User: The target is a PRC-barrel domain-containing protein from Clostridium.

Target sequence: MYKRKDFIWMDVYNLKGKKIGVITDLLINMSENAVKGFVISGTSILKRSSTVLAEDIVSFNKYMIIEKLNKSHSYLSFDDLRGLEVVDDLGDIDGIVEEIIFDSSNFKIKGLIISRGILQNFTQGKKVILQQDYIIGDKNVFHVNKNRKFNFVTIFHKLNLEDGENEK

Starting minibinder: MTIYVVIEDEDGNPVKVEDFTIDEDDEEQSVEIDGVTVTAEKDDDEVIVTVKDGDEEGIRVLPMRPDWRVVVIIR

Here is the predicted structure of the unmutated complex.
């Protein structure tokens, strides 16, 4: 399972071993629900950012090797989604889009990580909305199909559930 | 971090409980109970908890706190 952060600042080289730049964002296709490539910031201030499509990647681990750059595409960048407010079907704000999770084998989008605020992230963690449970709008993400089957409850340290209730 | 997996019946009574731990030295831990898989993966200072029951799945991202307990309730 990959996140956007796993690729950010990864060095990119061509087949001749020349450094092209570093990864600064993902390219996504919402209709295919997949990561399609990466945005690369070049080594020169005179160059605009470039892109590489997933089909032109030779390999990656600590660094990425590519066959060629692509400068013409219709994909979104994840920065277009990051920071959007997430609104549920009752009109309440669930939080903001912070991160994306995608499958390491096929680059299919698994879900979005939602930040709920410093206190709630610290005490309750961050929600993940699976790809079938959101709709991307112009200025918002809509959280649909809220799942109630699984409930996550965080308990402070000093509590033990093994023998029922213990002293703190 | 200790993760308790609780399967409840239709009335909200616990039917089965299992637990497992994930420590700062671990990369991943999991348990399977009655066809439900619960996996915890460490990622930097966070833990990704994934619950799978057939085609249904839930995910939560939690801060890594060694002394914390997390209860995953499955109905």
């Amino acid at each position: 399972m990959y996140k956007r952060k796993d690729f950010i600042w990864m060095d990119v080289y061509n087949l001749k071993g020349k450094k092209i730049g570093v990864i600064t964002d993902l390219l996504i296709n919402m209709s295919e629900n997949a990561v399609k490539g990466f945005v690369i910031s070049g080594t020169s201030i005179l160059k605009r950012s470039s892109t590489v499509l997933a089909e032109d990647i030779v390999s990656f681990n600590k660094y990425m090797i590519i066959e060629k750059l692509n400068k013409s595409h219709s994909y979104l960048s994840f920065d277009d989604l990051r920071g959007l407010e997430v609104v549920d079907d009752l009109g309440d704000i669930d939080g903001i889009v912070e991160e994306i999770i995608f499958d390491s084998s096929n680059f299919k989008i698994k879900g979005l990580i939602i930040s709920r605020g410093i206190l709630q992230n610290f005490t309750q963690g961050k929600k993940v909305i699976l790809q079938q449970d959101y709709i991307i709008g112009d200025k918002n993400v809509f959280h649909v199909n809220k799942n109630r089957k699984f409930n996550f409850v965080t308990i402070f340290h000093k509590l033990n559930l093994e023998d029922g209730e213990n002293e703190k | 971090m200790t993760i308790y997996v609780v399967i409840e019946d239709e009335d909200g009574n616990p039917v089965k409980v299992e637990d497992f731990t994930i420590d700062e030295d671990d990369e991943e831990q999991s348990v399977e109970i009655d066809g439900v898989t619960v996996t915890a993966e460490k990622d930097d200072d966070e833990v990704i908890v994934t619950v799978k029951d057939g085609d249904e799945e839930g995910i939560r991202v939690l801060p890594m706190r060694p002394d914390w307990r997390v209860v995953v309730i499955i109905r």

All structures and binding outcomes here are predictions, with no affinity measurements behind them.

How does the binder fare with D43E/E46R/E56F?

Advisor: It underperforms in silico. D43, E46 and E56 form salt bridges with the target's K3, K5, K126 and K149. The variant has no reliable pose, so its contacts are unknown, though losing negative charge beside lysines may contribute.

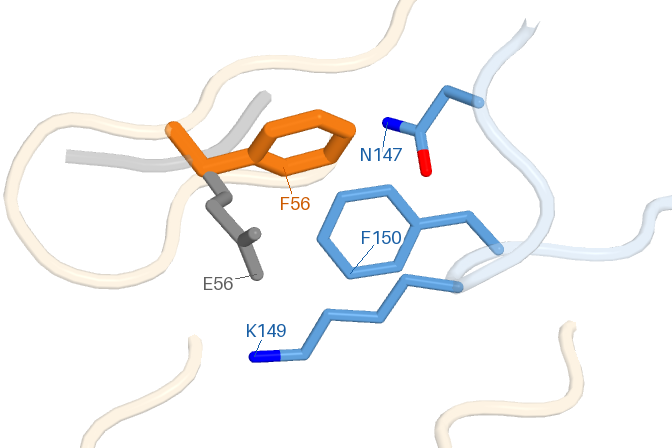
E56F, overlaid on the earlier pose, near target N147, K149 and F150, with the old side chain gray, the new orange and target residues blue. Here and below, any dashes link polar atoms that lie close in one sampled model; the text follows the consensus of the predictions, so the two can differ.

User: What about D43Y/D44F/L62A/W68P?

Advisor: The set is predicted to be harmless, and the starting design remains the incumbent. Y43 and F44 trade salt bridges for packing around the target's K5, and Y43 hydrogen-bonds to its D6. A62 loses marginal contacts, while P68 touches target F156 instead of T123. Gains and losses may cancel.

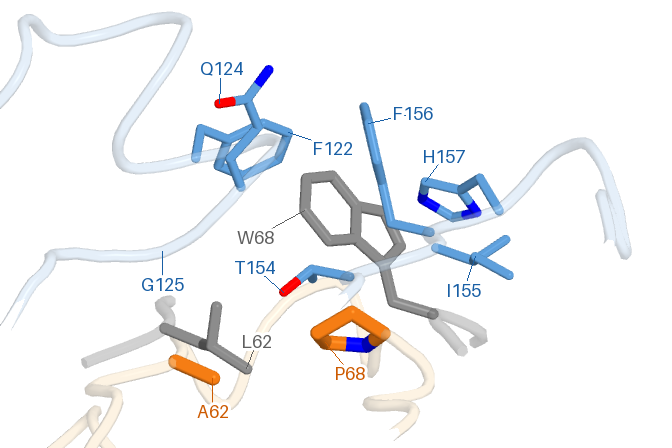
W68P and L62A near target F122, Q124, T154 and F156.

User: And I74V, on strand 7?

Advisor: It is favored by the calculation and becomes the incumbent. Both side chains rest against the target's F150, so the contacts do not explain why the smaller one does better.

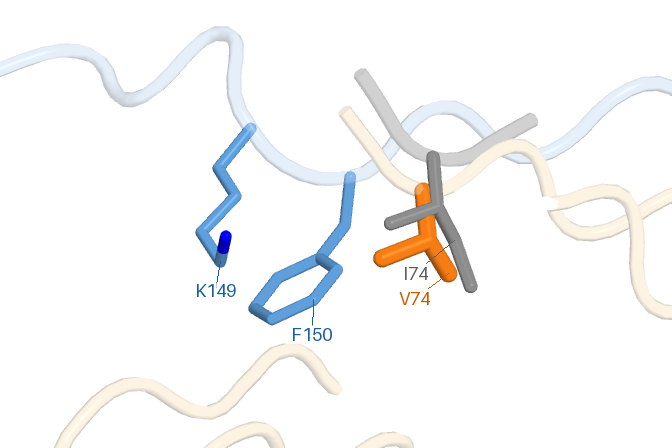
I74V beside target K149 and F150.

User: What does E56D/G58A/I59M do on strand 6?

Advisor: It is predicted to improve binding and is carried forward. D56 makes a salt bridge to target K149 that E56 lacks in the preceding model. A58 puts a methyl group against target F150 and F152, which glycine only grazes, and M59 extends its packing to the target's M1. Any of these could help.

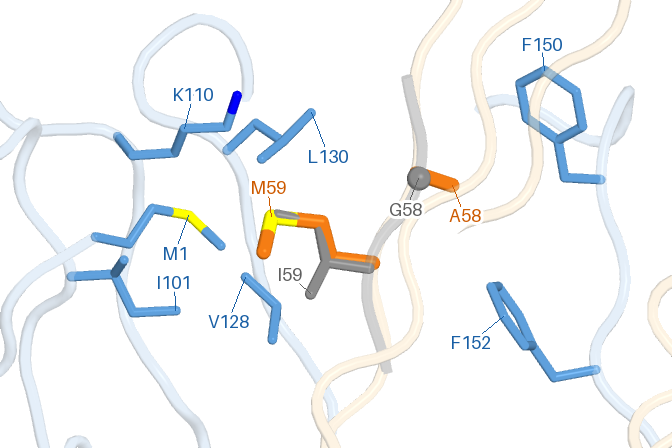
I59M and G58A among target M1, V128, L130, F150 and F152.

User: How does D56N/L62I/D67E compare?

Advisor: It comes out level in the prediction and is not kept. N56 loses the salt bridge but still lies against target K149 and F150, suggesting that this charge is dispensable. Positions 62 and 67 have little contact before or after.

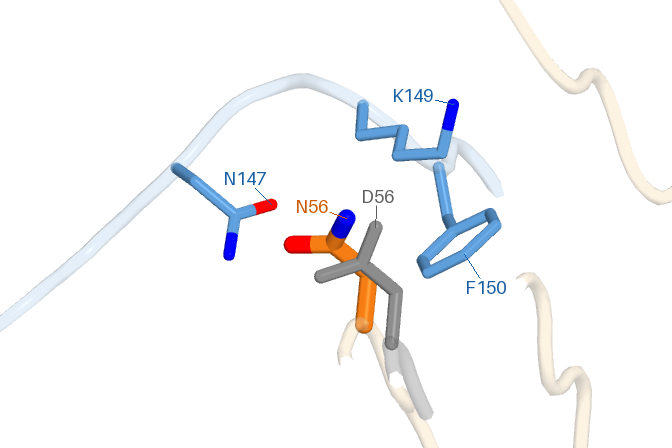
D56N near target N147, K149 and F150.

User: And I7L/R65V/V71H?

Advisor: This variant outperforms the incumbent in silico and replaces it. H71 retains the backbone hydrogen bond to target V153 and adds packing on I155, a possible source of the gain. Position 65 still touches target F122, and position 7 remains without a stable contact.

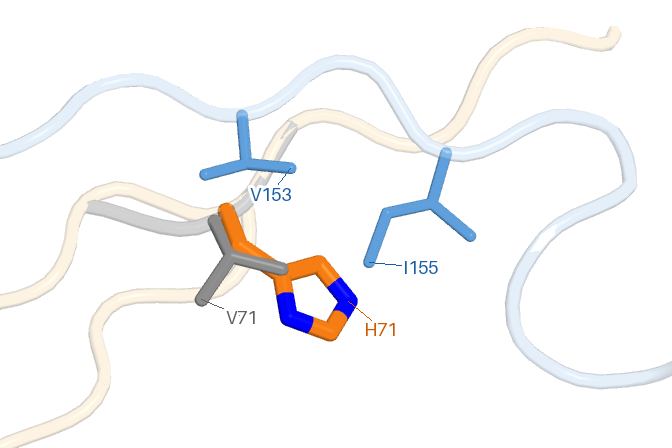
V71H beside target V153 and I155.

User: What happens with D43Y/R60D/I73L?

Advisor: It is disfavored by the calculation. D60 gains a salt bridge to target R116 but loses arginine's hydrogen bond to the Q124 backbone and its packing on K126. Y43 again gives up salt bridges, while L73 adds packing on target N151 and V153. Since an earlier variant tolerates D43Y, suspicion leans toward the other replacements.

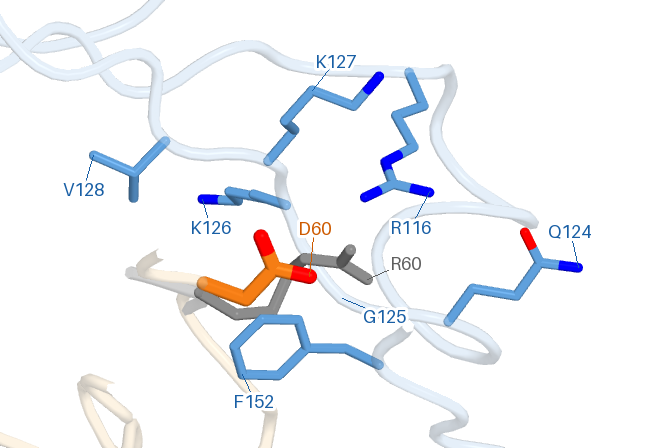
R60D near target R116, Q124, K126 and F152.

User: What about V17I?

Advisor: It is predicted to be harmless, and the incumbent stands. Neither side chain at this strand 2 position makes lasting contact with the target.

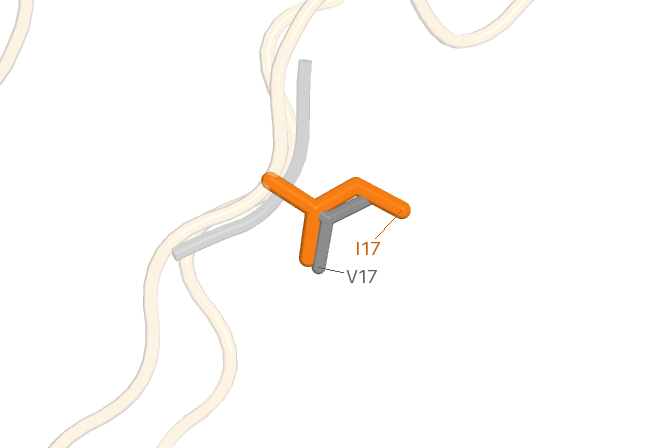
V17I, with no target residue close enough to be drawn.

User: And R69Q?

Advisor: It is predicted to be helpful and joins the incumbent. Q69 keeps the backbone hydrogen bond to target I155 and also packs against that residue. A neutral side chain may settle more easily beside isoleucine. The gain comes even though the binder's E46 loses its salt bridge to target K3.

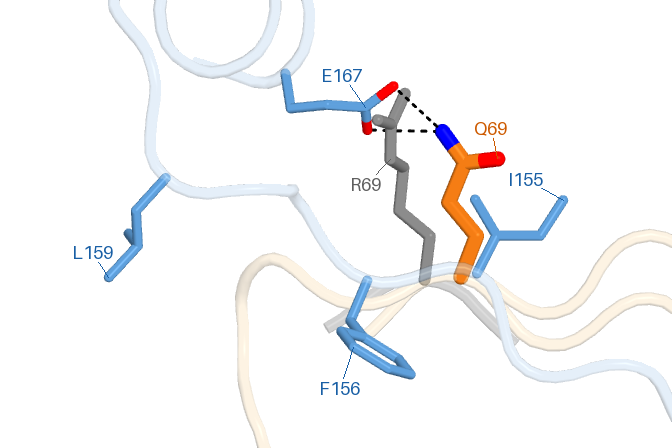
R69Q near target I155 and F156.

User: What does E46R do alone?

Advisor: It is predicted to impair binding. On strand 5, E46 forms a salt bridge with the target's K126, whereas arginine places a positive charge beside that lysine. Attraction turning into repulsion is the likely cause, and may also contribute in the first variant.

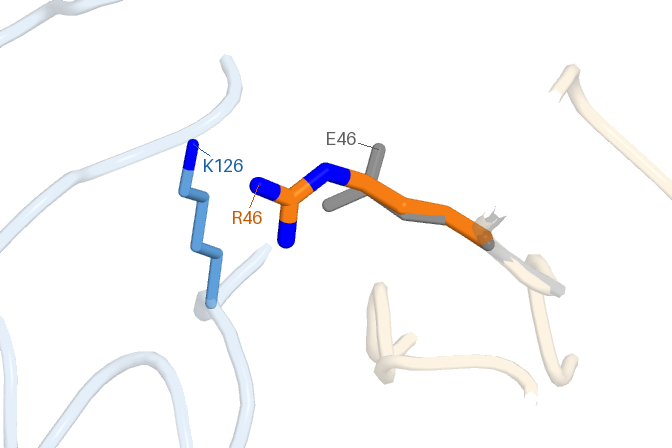
E46R beside target K126.

User: How about D23E/E41L/R60Q/L62F?

Advisor: It comes out ahead in the prediction and is the new incumbent. Q60 preserves the hydrogen bond to the target's Q124 backbone and packs on K126, without holding a positive charge near R116. F62 lays its ring against target Q124 and F152, where leucine makes only glancing contacts. Positions 23 and 41 touch little or nothing, so strand 6 probably supplies the gain, though no replacement is isolated.

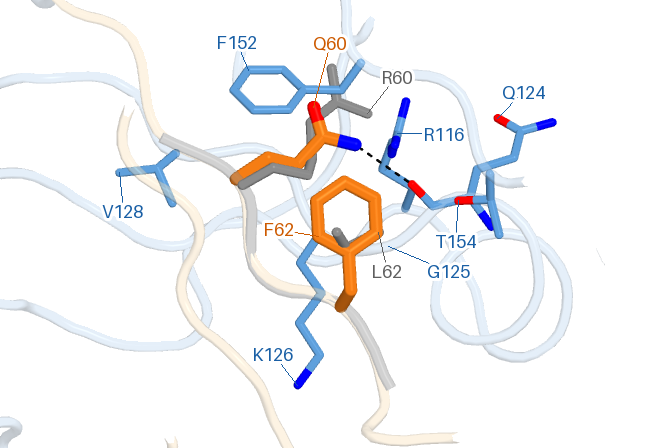
R60Q and L62F near target R116, Q124, K126 and F152.

User: And V72M?

Advisor: It underperforms in silico. Valine packs on target F152, and methionine reaches F150 and N151 as well. However, the binder's W68 loses a hydrogen bond to the target's F156 backbone, and D43 stops packing on K3. The longer side chain may disturb the fit despite touching more.

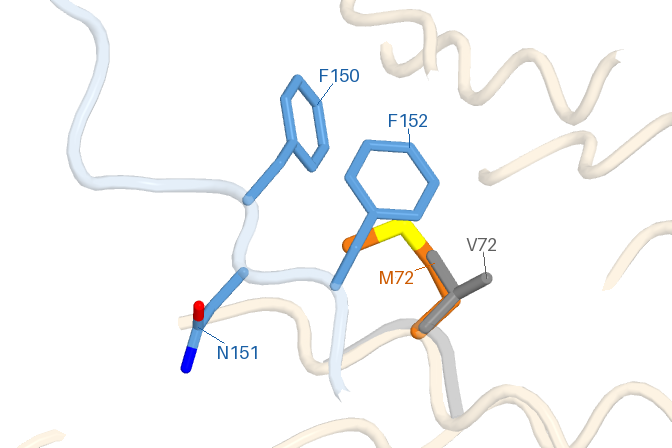
V72M beside target F150, N151 and F152.

User: What comes of Q60L/I73W/V74L?

Advisor: It falls far behind in the prediction. L60 cannot supply the side-chain hydrogen bond to target Q124, W73 loses the backbone bond to N151, and L74 moves from F150 to F152. The pose shifts, and the binder's V49, A58 and F62 lose contacts with those phenylalanines. Extra bulk on strand 7 may disrupt its pairing with the target.

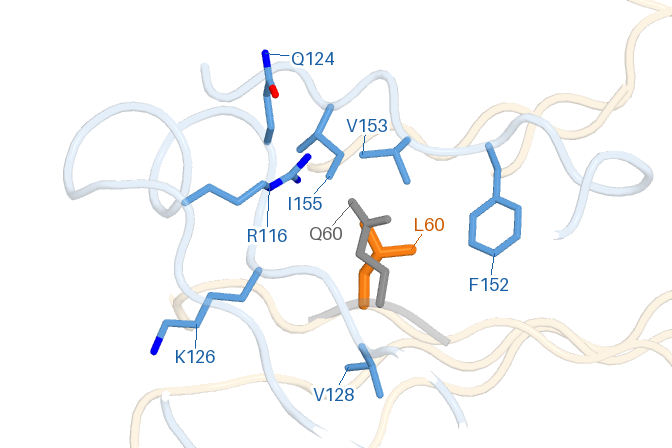
Q60L near target Q124, K126 and F152.

User: What about V51L/A58K/F62R/I73T?

Advisor: It is strongly disfavored by the calculation. K58 and R62 make new hydrogen bonds and L51 adds packing, while T73 keeps its backbone bond. But position 62 leaves target F152, and the binder's D43 loses its salt bridge to K5. Adding positive charge around the target's phenylalanines may cost more than the new bonds repay.

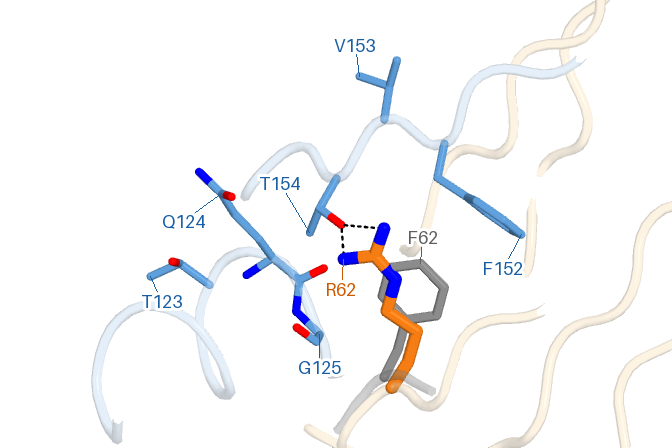
F62R near target Q124, G125, F152 and T154.

User: And M59I/Q60I/Q69R?

Advisor: It is predicted to impair binding severely. I59 loses target M1, though it gains a backbone bond to V128. I60 gives up the Q124 hydrogen bond and the packing on K126 and F152. R69 reverses an earlier gain, and its backbone now pairs with target H157 rather than I155. Several losses probably add up.

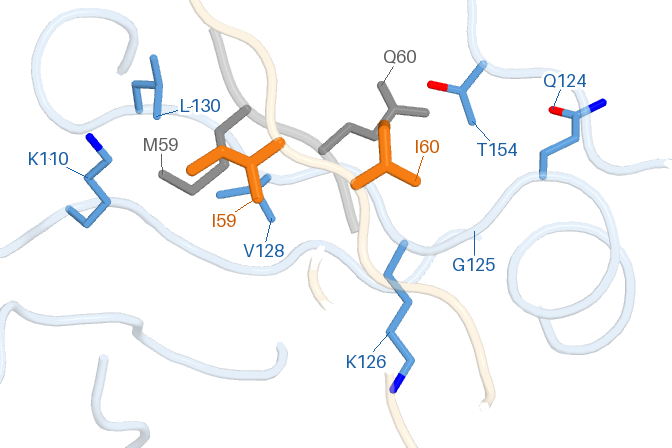
Q60I and M59I near target Q124, G125, K126, V128 and L130.

User: How does M59F/F62R/R75I fare?

Advisor: It underperforms by a wide margin in silico. The incumbent's M59 packs on target M1, V128 and L130, F62 on Q124 and F152, and R75 makes a backbone bond to K149. No dependable pose emerges to show what replaces these contacts. F62R recurs in a poor variant, but again with other changes.

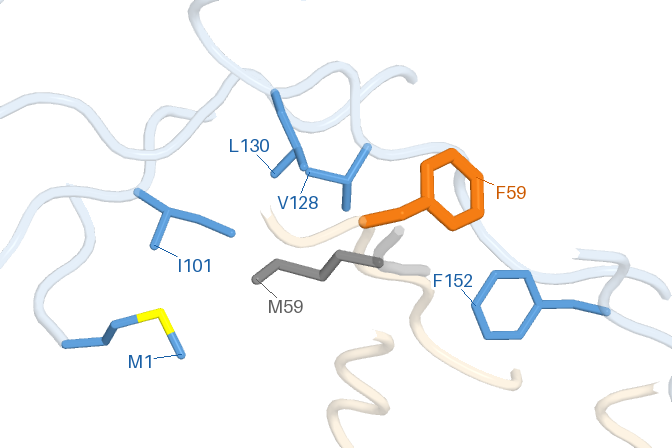
M59F, overlaid on the earlier pose, near target M1, V128 and L130.

User: And L41A/Q60A/F62M/P63Y?

Advisor: This set is predicted to be harmful. A60 loses the bond to target Q124 and the contact with K126, while M62 no longer reaches F152. A41 drops a faint contact, and Y63 adds one with target N121, apparently too little to compensate.

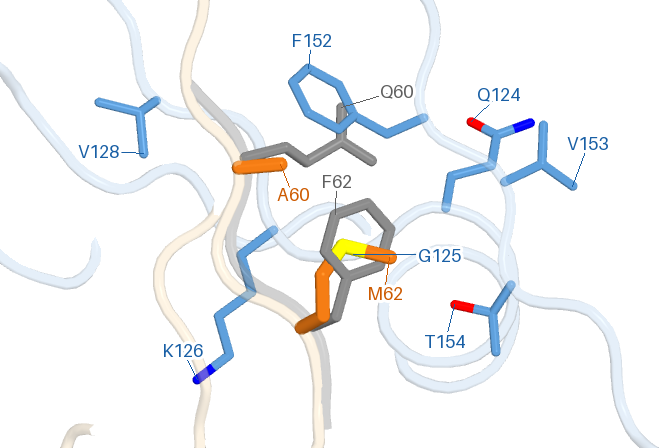
Q60A and F62M near target Q124, G125, K126 and F152.

User: Which design is best overall, and what does this target want?

Advisor: The incumbent reached with D23E/E41L/R60Q/L62F is best. It far outperforms the starting design in silico, with a confidently modelled interface.

Final sequence: MTIYVVLEDEDGNPVKVEDFTIEEDDEEQSVEIDGVTVTALKDDDEVIVTVKDGDDEAMQVFPMVPDWQVHVIVR

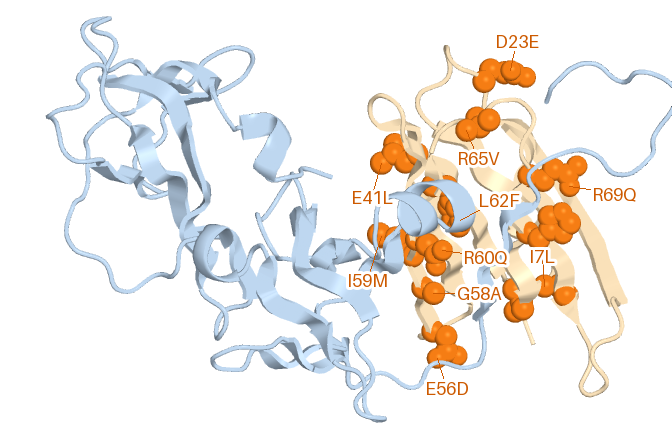
The final complex, with the target pale blue, the binder pale orange and side chains that differ from the start as orange spheres.

The predictions favor backbone pairing of binder positions 69, 71, 73 and 75 with target I155, V153, N151 and K149, and of position 61 with K126. Around target F150 and F152, they favor compact nonpolar side chains at 58, 72 and 74, plus phenylalanine at 62. M59 covers target V128 and L130, while Q69 and H71 pack on I155.

At 60, they favor glutamine, neutral and able to donate a hydrogen bond to the target's Q124 backbone. Position 46 should stay acidic beside target K126, whereas the charges at 43, 44 and 56 appear more negotiable.

The clearest replacements to avoid are E46R and V72M, each disfavored alone. Losing the hydrogen bond at 60, adding positive charge at 58 or 62, and enlarging 73 or 74 also look unfavorable, although that evidence comes mostly from combined replacements.